Interviewer: The target is a DUF4440 domain-containing protein from Arthrobacter.

Target sequence: MPNPSSAELAAIIKTAVEDRNGTVLDNPSAPRLEDGQTTAACRAKRARDLPVVVRSKAGFRSKGFWYTDFSTKITVESVEVTGPTASVHFKELTEEHQASAANGPSKVPSGYSVSETATFRASADGWQLDSIAPSAPGGLLPMSIVKG

Starting minibinder sequence: MTTKEIIDIVEEAVKKLRKDPKDEDAMNKLTALFNIAVLEDIPVSPEDLKEVKKAKKEIKAAPGNYDNLIFVLDALEIAAQ

Structure prediction before any mutation:
Amino acid sequence: MPNPSSAELAAIIKTAVEDRNGTVLDNPSAPRLEDGQTTAACRAKRARDLPVVVRSKAGFRSKGFWYTDFSTKITVESVEVTGPTASVHFKELTEEHQASAANGPSKVPSGYSVSETATFRASADGWQLDSIAPSAPGGLLPMSIVKG
Amino acid sequence: MTTKEIIDIVEEAVKKLRKDPKDEDAMNKLTALFNIAVLEDIPVSPEDLKEVKKAKKEIKAAPGNYDNLIFVLDALEIAAQ
Repeated sequence: MPNPSSAELAAIIKTAVEDRNGTVLDNPSAPRLEDGQTTAACRAKRARDLPVVVRSKAGFRSKGFWYTDFSTKITVESVEVTGPTASVHFKELTEEHQASAANGPSKVPSGYSVSETATFRASADGWQLDSIAPSAPGGLLPMSIVKG
Repeated sequence: MTTKEIIDIVEEAVKKLRKDPKDEDAMNKLTALFNIAVLEDIPVSPEDLKEVKKAKKEIKAAPGNYDNLIFVLDALEIAAQ
């Protein structure tokens, strides 16, 4: 089985992170990852996370705040392939655009950076994303990153 | 976390972001503070509210655009209601 390119894995990661961030928006975007690009475990985690994010968004909206847009940059720091698995350490830099009922859209973004690890498994259809999680515990986490 | 602690962190973040608009530590703290200020029940006394309004006025008077910091303080004002 050929080793994946760093670019191939990075593209899947960027799409996954953008799908995750899209769930935070007041007008959420449809996910772009296809079922063949993820494991069942990955999809199950995303399904468990979604209602947590929806609850947080409702809390924000009830106080007159929401997110309108985001932009994400992924920087791959390392790739380690071991048989049918791969592990990618990367840094996510995400800008988030806020709005409020009192003041309208913010003229400046907020944002965050976080170091994360993505795991992949090889399948007949290519490399599938298995998980993404922060690399270290105890960091300050955005709404979209649900613990557990 | 107290309202005074949040105000102090916001004011420190203003100083850092004026020097370096891409300061990652300040940016991460503000994202976390915004979530805390909006979603948690932070106690805001009448004296705290005066300090929040003072901090907002001072930040708005300074050069630059700091809407993201103002939103944290707006969330504290809402919590006072």

Designer: Every structure and outcome here is computed rather than measured.

Interviewer: What does Met27Leu + Phe71Leu do to the binder?

Designer: It is predicted to bind more weakly. The binder's Phe71, on helix 4, rests against the target's Phe65, Gln98, Ala99, Ser100 and Ser106, while leucine reaches only Phe65 and Gln98. On helix 2, Leu27 just grazes target Gly111, where methionine packed. Either loss could matter. The starting sequence remains the working design.

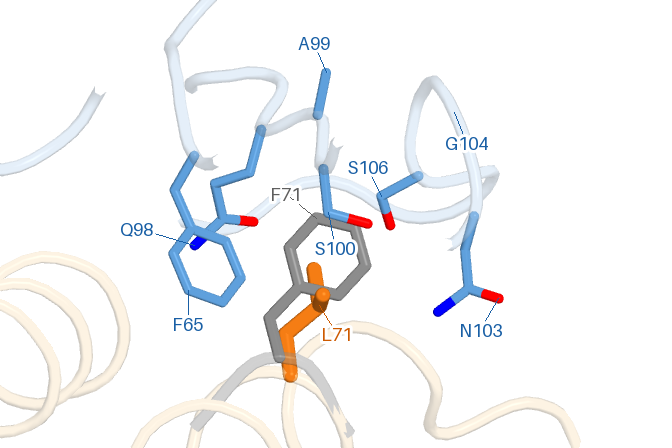
Phe71Leu near target Phe65, Gln98 and Ser106, with the old side chain gray, the new one orange and target residues blue. The close-ups each come from a single predicted structure, whose polar contacts are dashed; only those that persist from model to model count as bonds in the text.

Interviewer: And Met27Trp + Phe34Leu + Val38Ile, all on helix 2?

Designer: That variant is inferior by the score. Trp27 and Ile38 keep their predecessors' contacts. But the binder's Phe34 nestles among target Phe60, Phe65, Tyr67 and Gln98, and leucine retains only Phe60. A flat ring probably suits this aromatic cluster better.

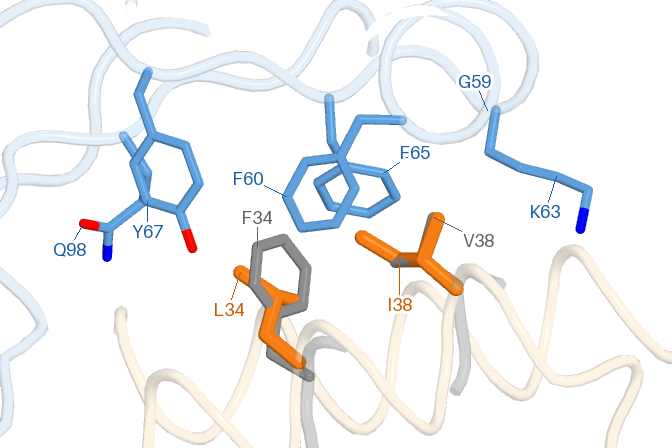
Val38Ile and Phe34Leu with target Phe60, Lys63, Phe65 and Tyr67.

Interviewer: How about Phe34Leu + Val38Ala?

Designer: It is much less likely to bind, by the model. Leu34 misses target Tyr67 and Gln98. Val38 packed against target Phe60, Lys63 and Phe65, with a backbone hydrogen bond to Lys63; alanine keeps only Phe60. Shrinking both side chains likely leaves the patch underfilled.

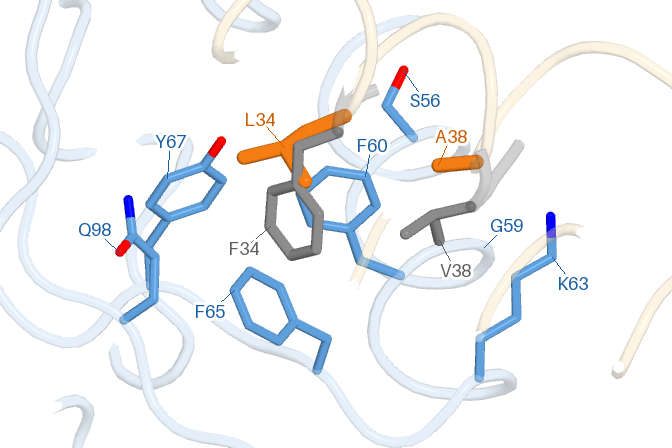
Phe34Leu and Val38Ala beside target Phe60, Lys63, Phe65 and Tyr67.

Interviewer: What happens with Glu40Leu?

Designer: The swap is predicted to be strongly deleterious. Neither side chain at this binder loop position makes steady contact with the target, so the contacts don't explain it.

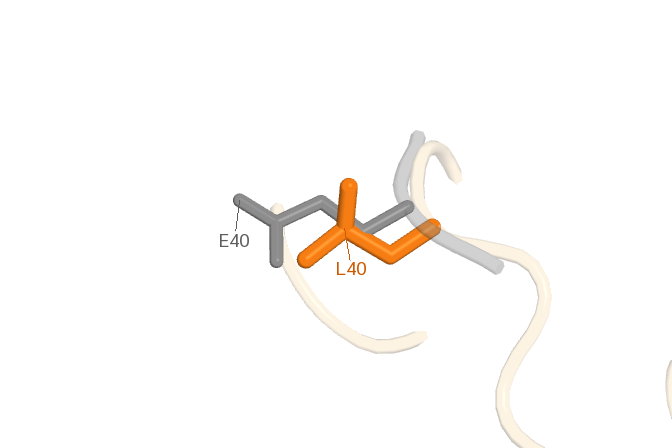
Glu40Leu, with no target residue close enough to draw.

Interviewer: And Asn28Ser + Phe34Trp + Leu39Met?

Designer: This variant badly underperforms in silico. Trp34 keeps the phenylalanine's partners. Ser28, however, gives up asparagine's packing on target Tyr112 and its hydrogen bond to the Ser113 backbone, merely resting against Ser113. Met39 retains target Gly59 and Phe60 but loses Ser56. The swaps' effects can't be separated.

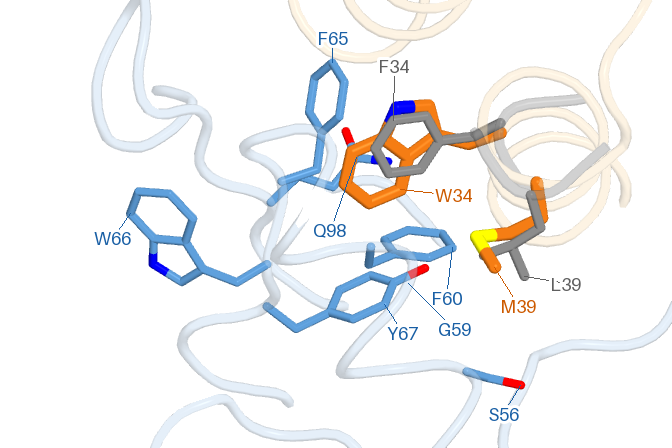
Phe34Trp and Leu39Met near target Ser56, Phe60, Phe65 and Tyr67.

Interviewer: What about Lys29Leu + Leu39His + Ala75Val?

Designer: It is far inferior by the score, and the model cannot place it reliably. Beforehand, the binder's Lys29 had no steady contact, Leu39 lay against the target helix, and Ala75 touched target Phe65. A more polar histidine or a bulkier valine might fit poorly, but that is conjecture.

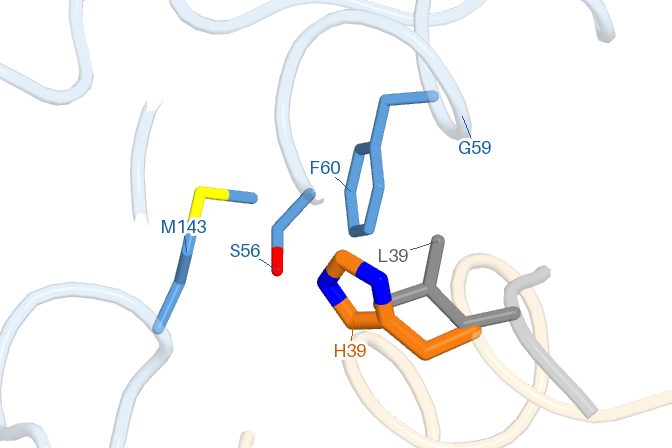
Leu39His, laid onto the earlier design's pose, near target Ser56, Gly59 and Phe60.

Interviewer: What does Ala62Leu give?

Designer: It is predicted to bind more tightly and becomes the working design. This binder loop residue has no steady target contact before or after, so the interface offers no explanation.

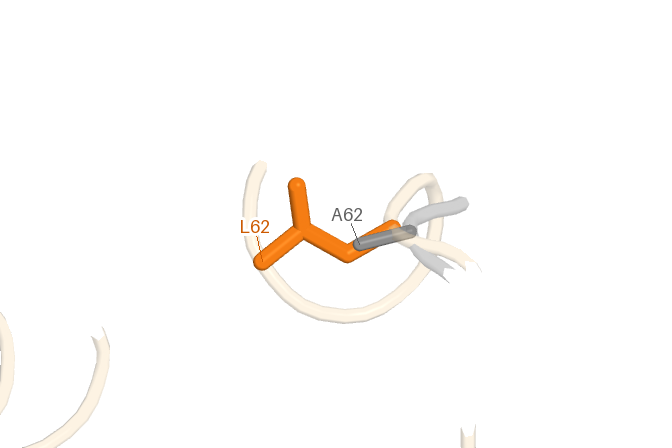
Ala62Leu, with no target residue near enough to show.

Interviewer: And Val38Lys + Phe71Met?

Designer: The pair is predicted to be highly deleterious. The pose shifts, and Lys38 holds none of valine's contacts. Met71 touches target Phe60 and Phe65 but leaves Gln98, Ala99, Ser100 and Ser106. The binder's Glu40 gains a salt bridge to target Lys63, evidently too little to compensate. Lysine's charge plausibly sits badly among aromatic rings and another lysine.

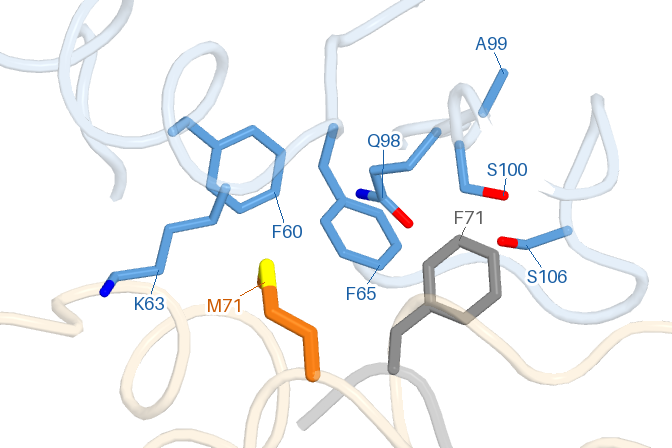
Phe71Met with target Phe60, Phe65, Gln98 and Ser106.

Interviewer: How does Leu39Phe + Asp74Glu fare?

Designer: It underperforms the working design in silico. Phe39 trades target Ser56 for Met143. Glu74 keeps aspartate's hydrogen bond to target Asn103 and adds one to Ser100, but leaves Phe65. Farther away, the binder's Glu24 loses its salt bridge to target Lys91, and both Glu24 and Asn28 lose hydrogen bonds to target Ser113. Those losses may outweigh the gains.

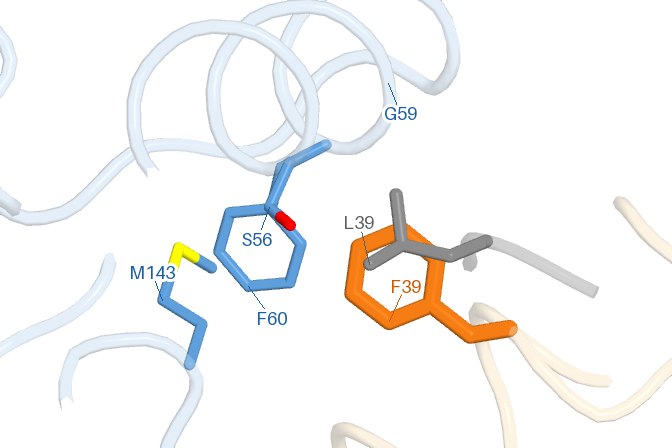
Leu39Phe near target Ser56, Gly59, Phe60 and Met143.

Interviewer: What about Ile78Ala?

Designer: It is less likely to bind, by the model. The binder's Ile78, on helix 4, packs against target Lys63 and Phe65, whereas alanine only brushes Phe65. The isoleucine's nonpolar bulk seems useful for covering that ring.

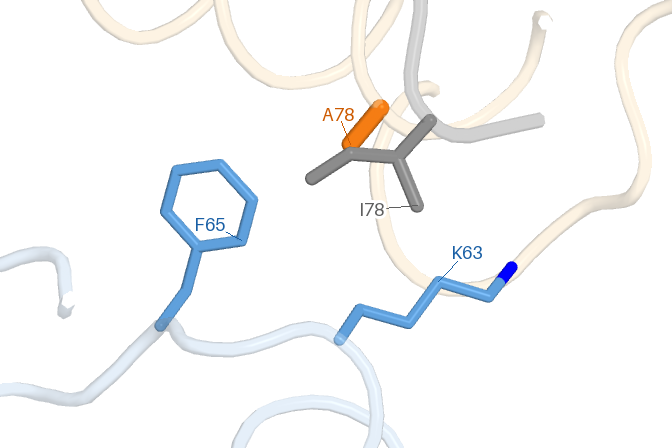
Ile78Ala opposite target Lys63 and Phe65.

Interviewer: And Leu39Phe by itself?

Designer: It is predicted to bind more weakly. The ring keeps leucine's partners and adds target Met143, yet the binder's Glu24 and Asn28 again lose their hydrogen bonds to target Ser113. I infer that extra bulk at one end of helix 2 disturbs the fit at the other.

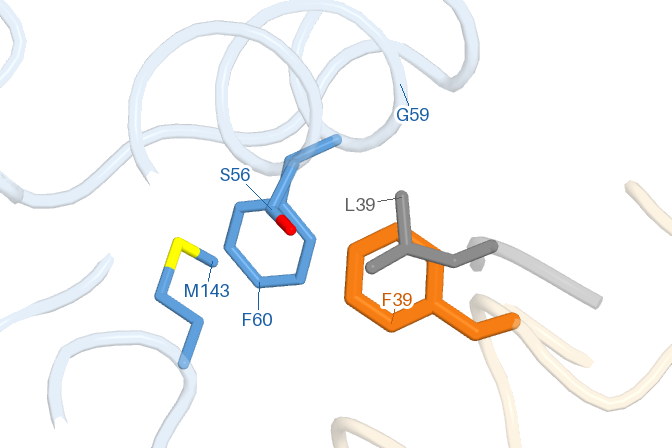
Leu39Phe alone, with target Ser56, Gly59, Phe60 and Met143.

Interviewer: What comes of Leu17Phe + Asn35Gln?

Designer: This variant is superior by the score and becomes the working design. The binder's Asn35, on helix 2, only skimmed the target. Glutamine, one carbon longer, packs against target Phe60, Pro142 and Met143 and hydrogen-bonds to the backbones of Leu141 and Met143. That reach is the likeliest explanation. Position 17, on helix 1, has no steady contact either way, though it could help indirectly.

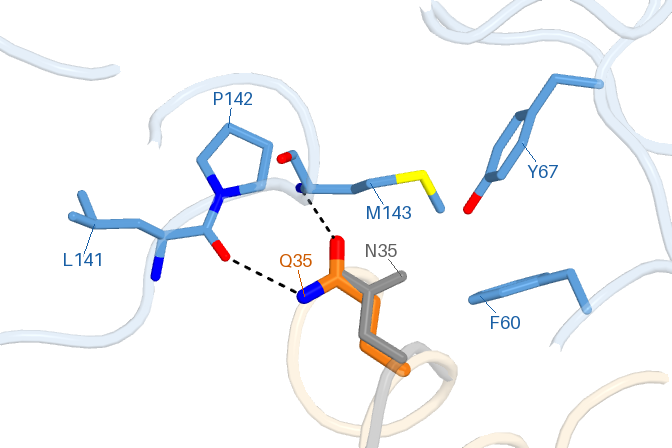
Asn35Gln with target Phe60, Leu141, Pro142 and Met143.

Interviewer: And Asp67Tyr + Asp74Ala?

Designer: It is predicted to bind much more weakly. The binder's Asp67 packed against target Ser106 and Lys107 and hydrogen-bonded to the Lys107 backbone; tyrosine only grazes that loop. Ala74 cannot hydrogen-bond to target Asn103 and scarcely meets Phe65. Helix 4 thus loses two polar attachments, a likely cause.

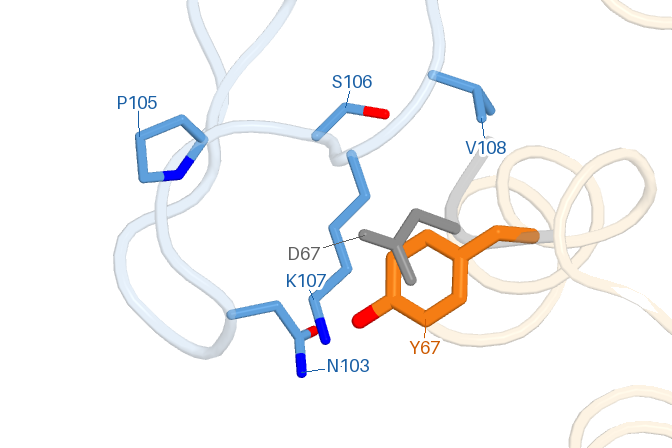
Asp67Tyr beside target Asn103, Ser106, Lys107 and Val108.

Interviewer: What about Asn28Gly + Val38Ile?

Designer: The variant is inferior by the score. Ile38 again matches valine's contacts. Gly28, lacking a side chain, loses the packing on target Tyr112 and the hydrogen bond to Ser113, and glycine also tends to loosen helices. I suspect it more, though neither swap appears alone.

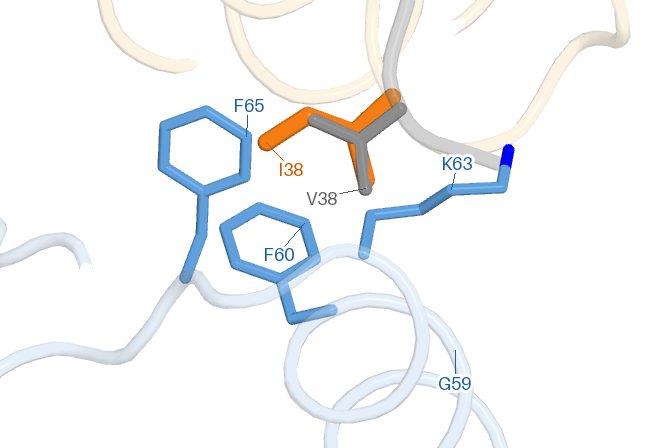
Val38Ile against target Phe60, Lys63 and Phe65.

Interviewer: How does Ala32Leu + Asp67Gly do?

Designer: It underperforms in silico by a wide margin. Leu32, on helix 2, adds target Leu141 to alanine's contact with Leu140. Gly67 loses the hydrogen bond to target Lys107 and hardly touches the loop. That again suggests the aspartate matters, although Leu32 may share the cost.

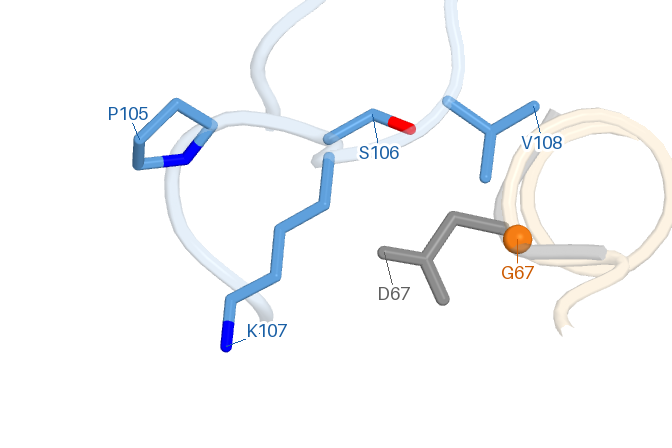
Asp67Gly near target Ser106, Lys107 and Val108.

Interviewer: And Ala32Leu + Phe34Pro + Gln35Phe?

Designer: It is far less likely to bind, by the model. Leu32 spreads across target Leu140, Leu141 and Pro142, but Pro34 keeps only Phe60 of the aromatic cluster and may distort helix 2. Phe35 touches target Phe60 and Met143 without glutamine's hydrogen bonds. The binder's Val38 also loses its backbone bond to target Lys63.

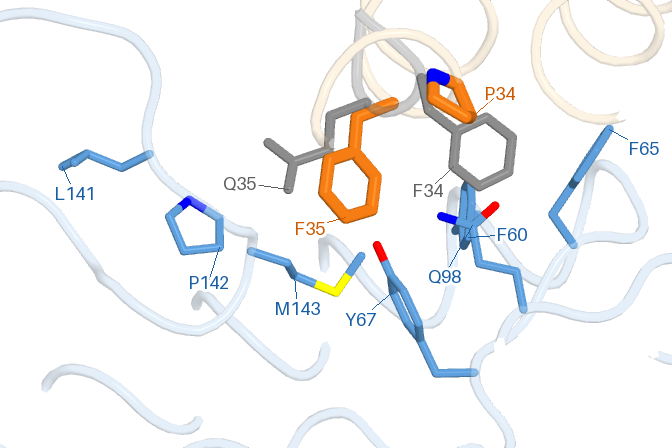
Gln35Phe and Phe34Pro among target Phe60, Phe65, Tyr67 and Met143.

Interviewer: What does Leu39Ile + Ala75Ile do?

Designer: The pair is predicted to be strongly deleterious. Ile39 loses leucine's hold on target Gly59 and Phe60. Ile75 brushes target Lys63 instead of packing on Phe65, and the binder's Val38 comes off Phe65 too. Branching close to the backbone may fit poorly at either site.

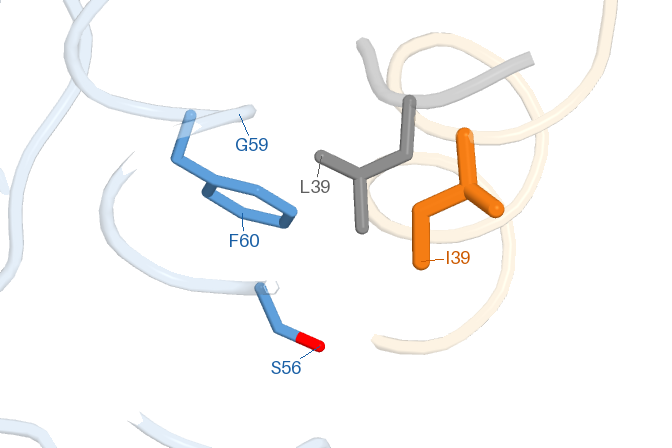
Leu39Ile near target Ser56, Gly59 and Phe60.

Interviewer: And Leu33Ala + Tyr66Phe + Leu69Ala?

Designer: It outperforms the working design in silico and replaces it. Binder positions 33 and 69 have no steady target contact before or after, and either ring at 66 only grazes target Val108. Elsewhere, the binder's Glu24 and Asn68 gain packing on target Leu93 and Ser110, respectively, while Phe34 loses target Tyr67. The binder may settle differently, but the contacts give no clear cause.

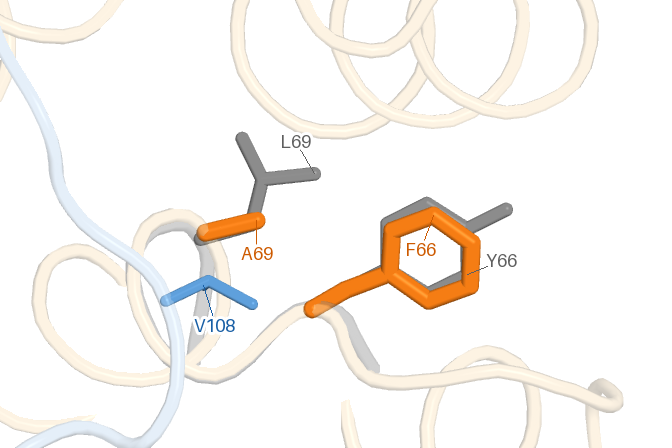
Tyr66Phe and Leu69Ala with target Val108.

Interviewer: What about Glu24Asp + Leu39Val + Asp67Glu?

Designer: It is predicted to bind more weakly. Asp24 keeps the salt bridge to target Lys91 but loses the Leu93 packing and Ser113 hydrogen bond. Val39 reaches only target Phe60, dropping Ser56 and Gly59. Glu67 preserves aspartate's contacts and adds a hydrogen bond to target Ser106, so the two shortened side chains are likelier causes.

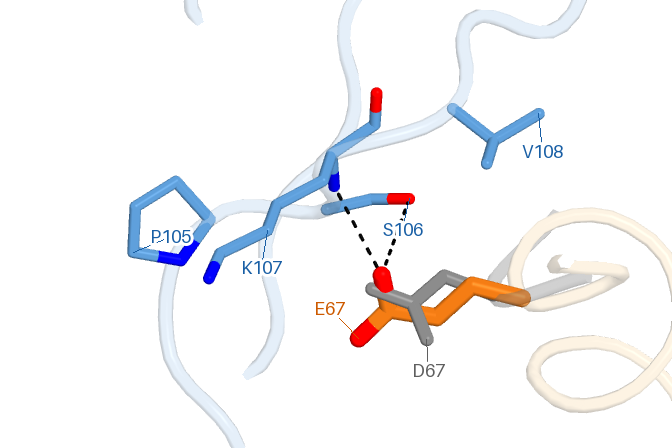
Asp67Glu beside target Pro105, Ser106, Lys107 and Val108.

Interviewer: Which design comes out best overall?

Designer: The one carrying Leu17Phe + Leu33Ala + Asn35Gln + Ala62Leu + Tyr66Phe + Leu69Ala. It is far superior to the start by the score, with a confidently predicted interface.

Final sequence: MTTKEIIDIVEEAVKKFRKDPKDEDAMNKLTAAFQIAVLEDIPVSPEDLKEVKKAKKEIKALPGNFDNAIFVLDALEIAAQ

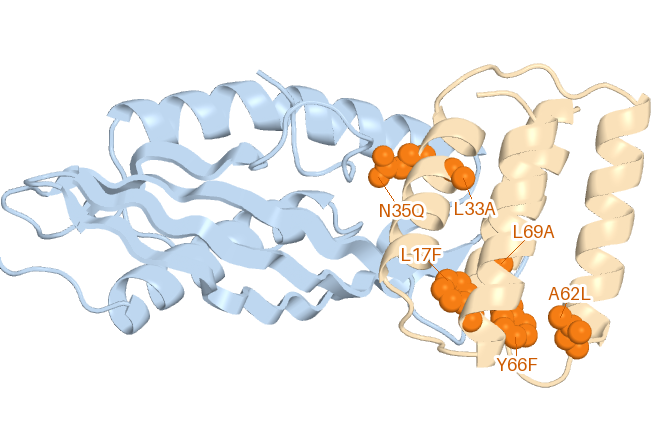
The final complex, with the target pale blue, the binder pale orange and side chains that differ from the start as orange spheres.

Interviewer: So what does this target want from a binder?

Designer: The predictions favor nonpolar cover around target Phe60 and Phe65, supplied by binder helices 2 and 4. That means aromatic rings at 34 and 71, valine at 38, leucine at 39, a small alanine at 75 and isoleucine at 78.

Around that core, they favor polar side chains that reach their partners, often backbone atoms. The binder's Gln35 bonds to target Leu141 and Met143, Glu24 to Lys91 and Ser113, Asn28 to Ser113, Asp67 to Lys107, and Asp74 to Asn103. Most of these preferences are inferred from combined swaps.

The predictions argue against trimming the core side chains, putting charge at 38 or proline at 34, enlarging Leu39 to phenylalanine, and stripping out those hydrogen bonds. Extra contacts alone are no guarantee, and binder loops away from the target count too: the model favors leucine at 62 but strongly disfavors it in place of Glu40.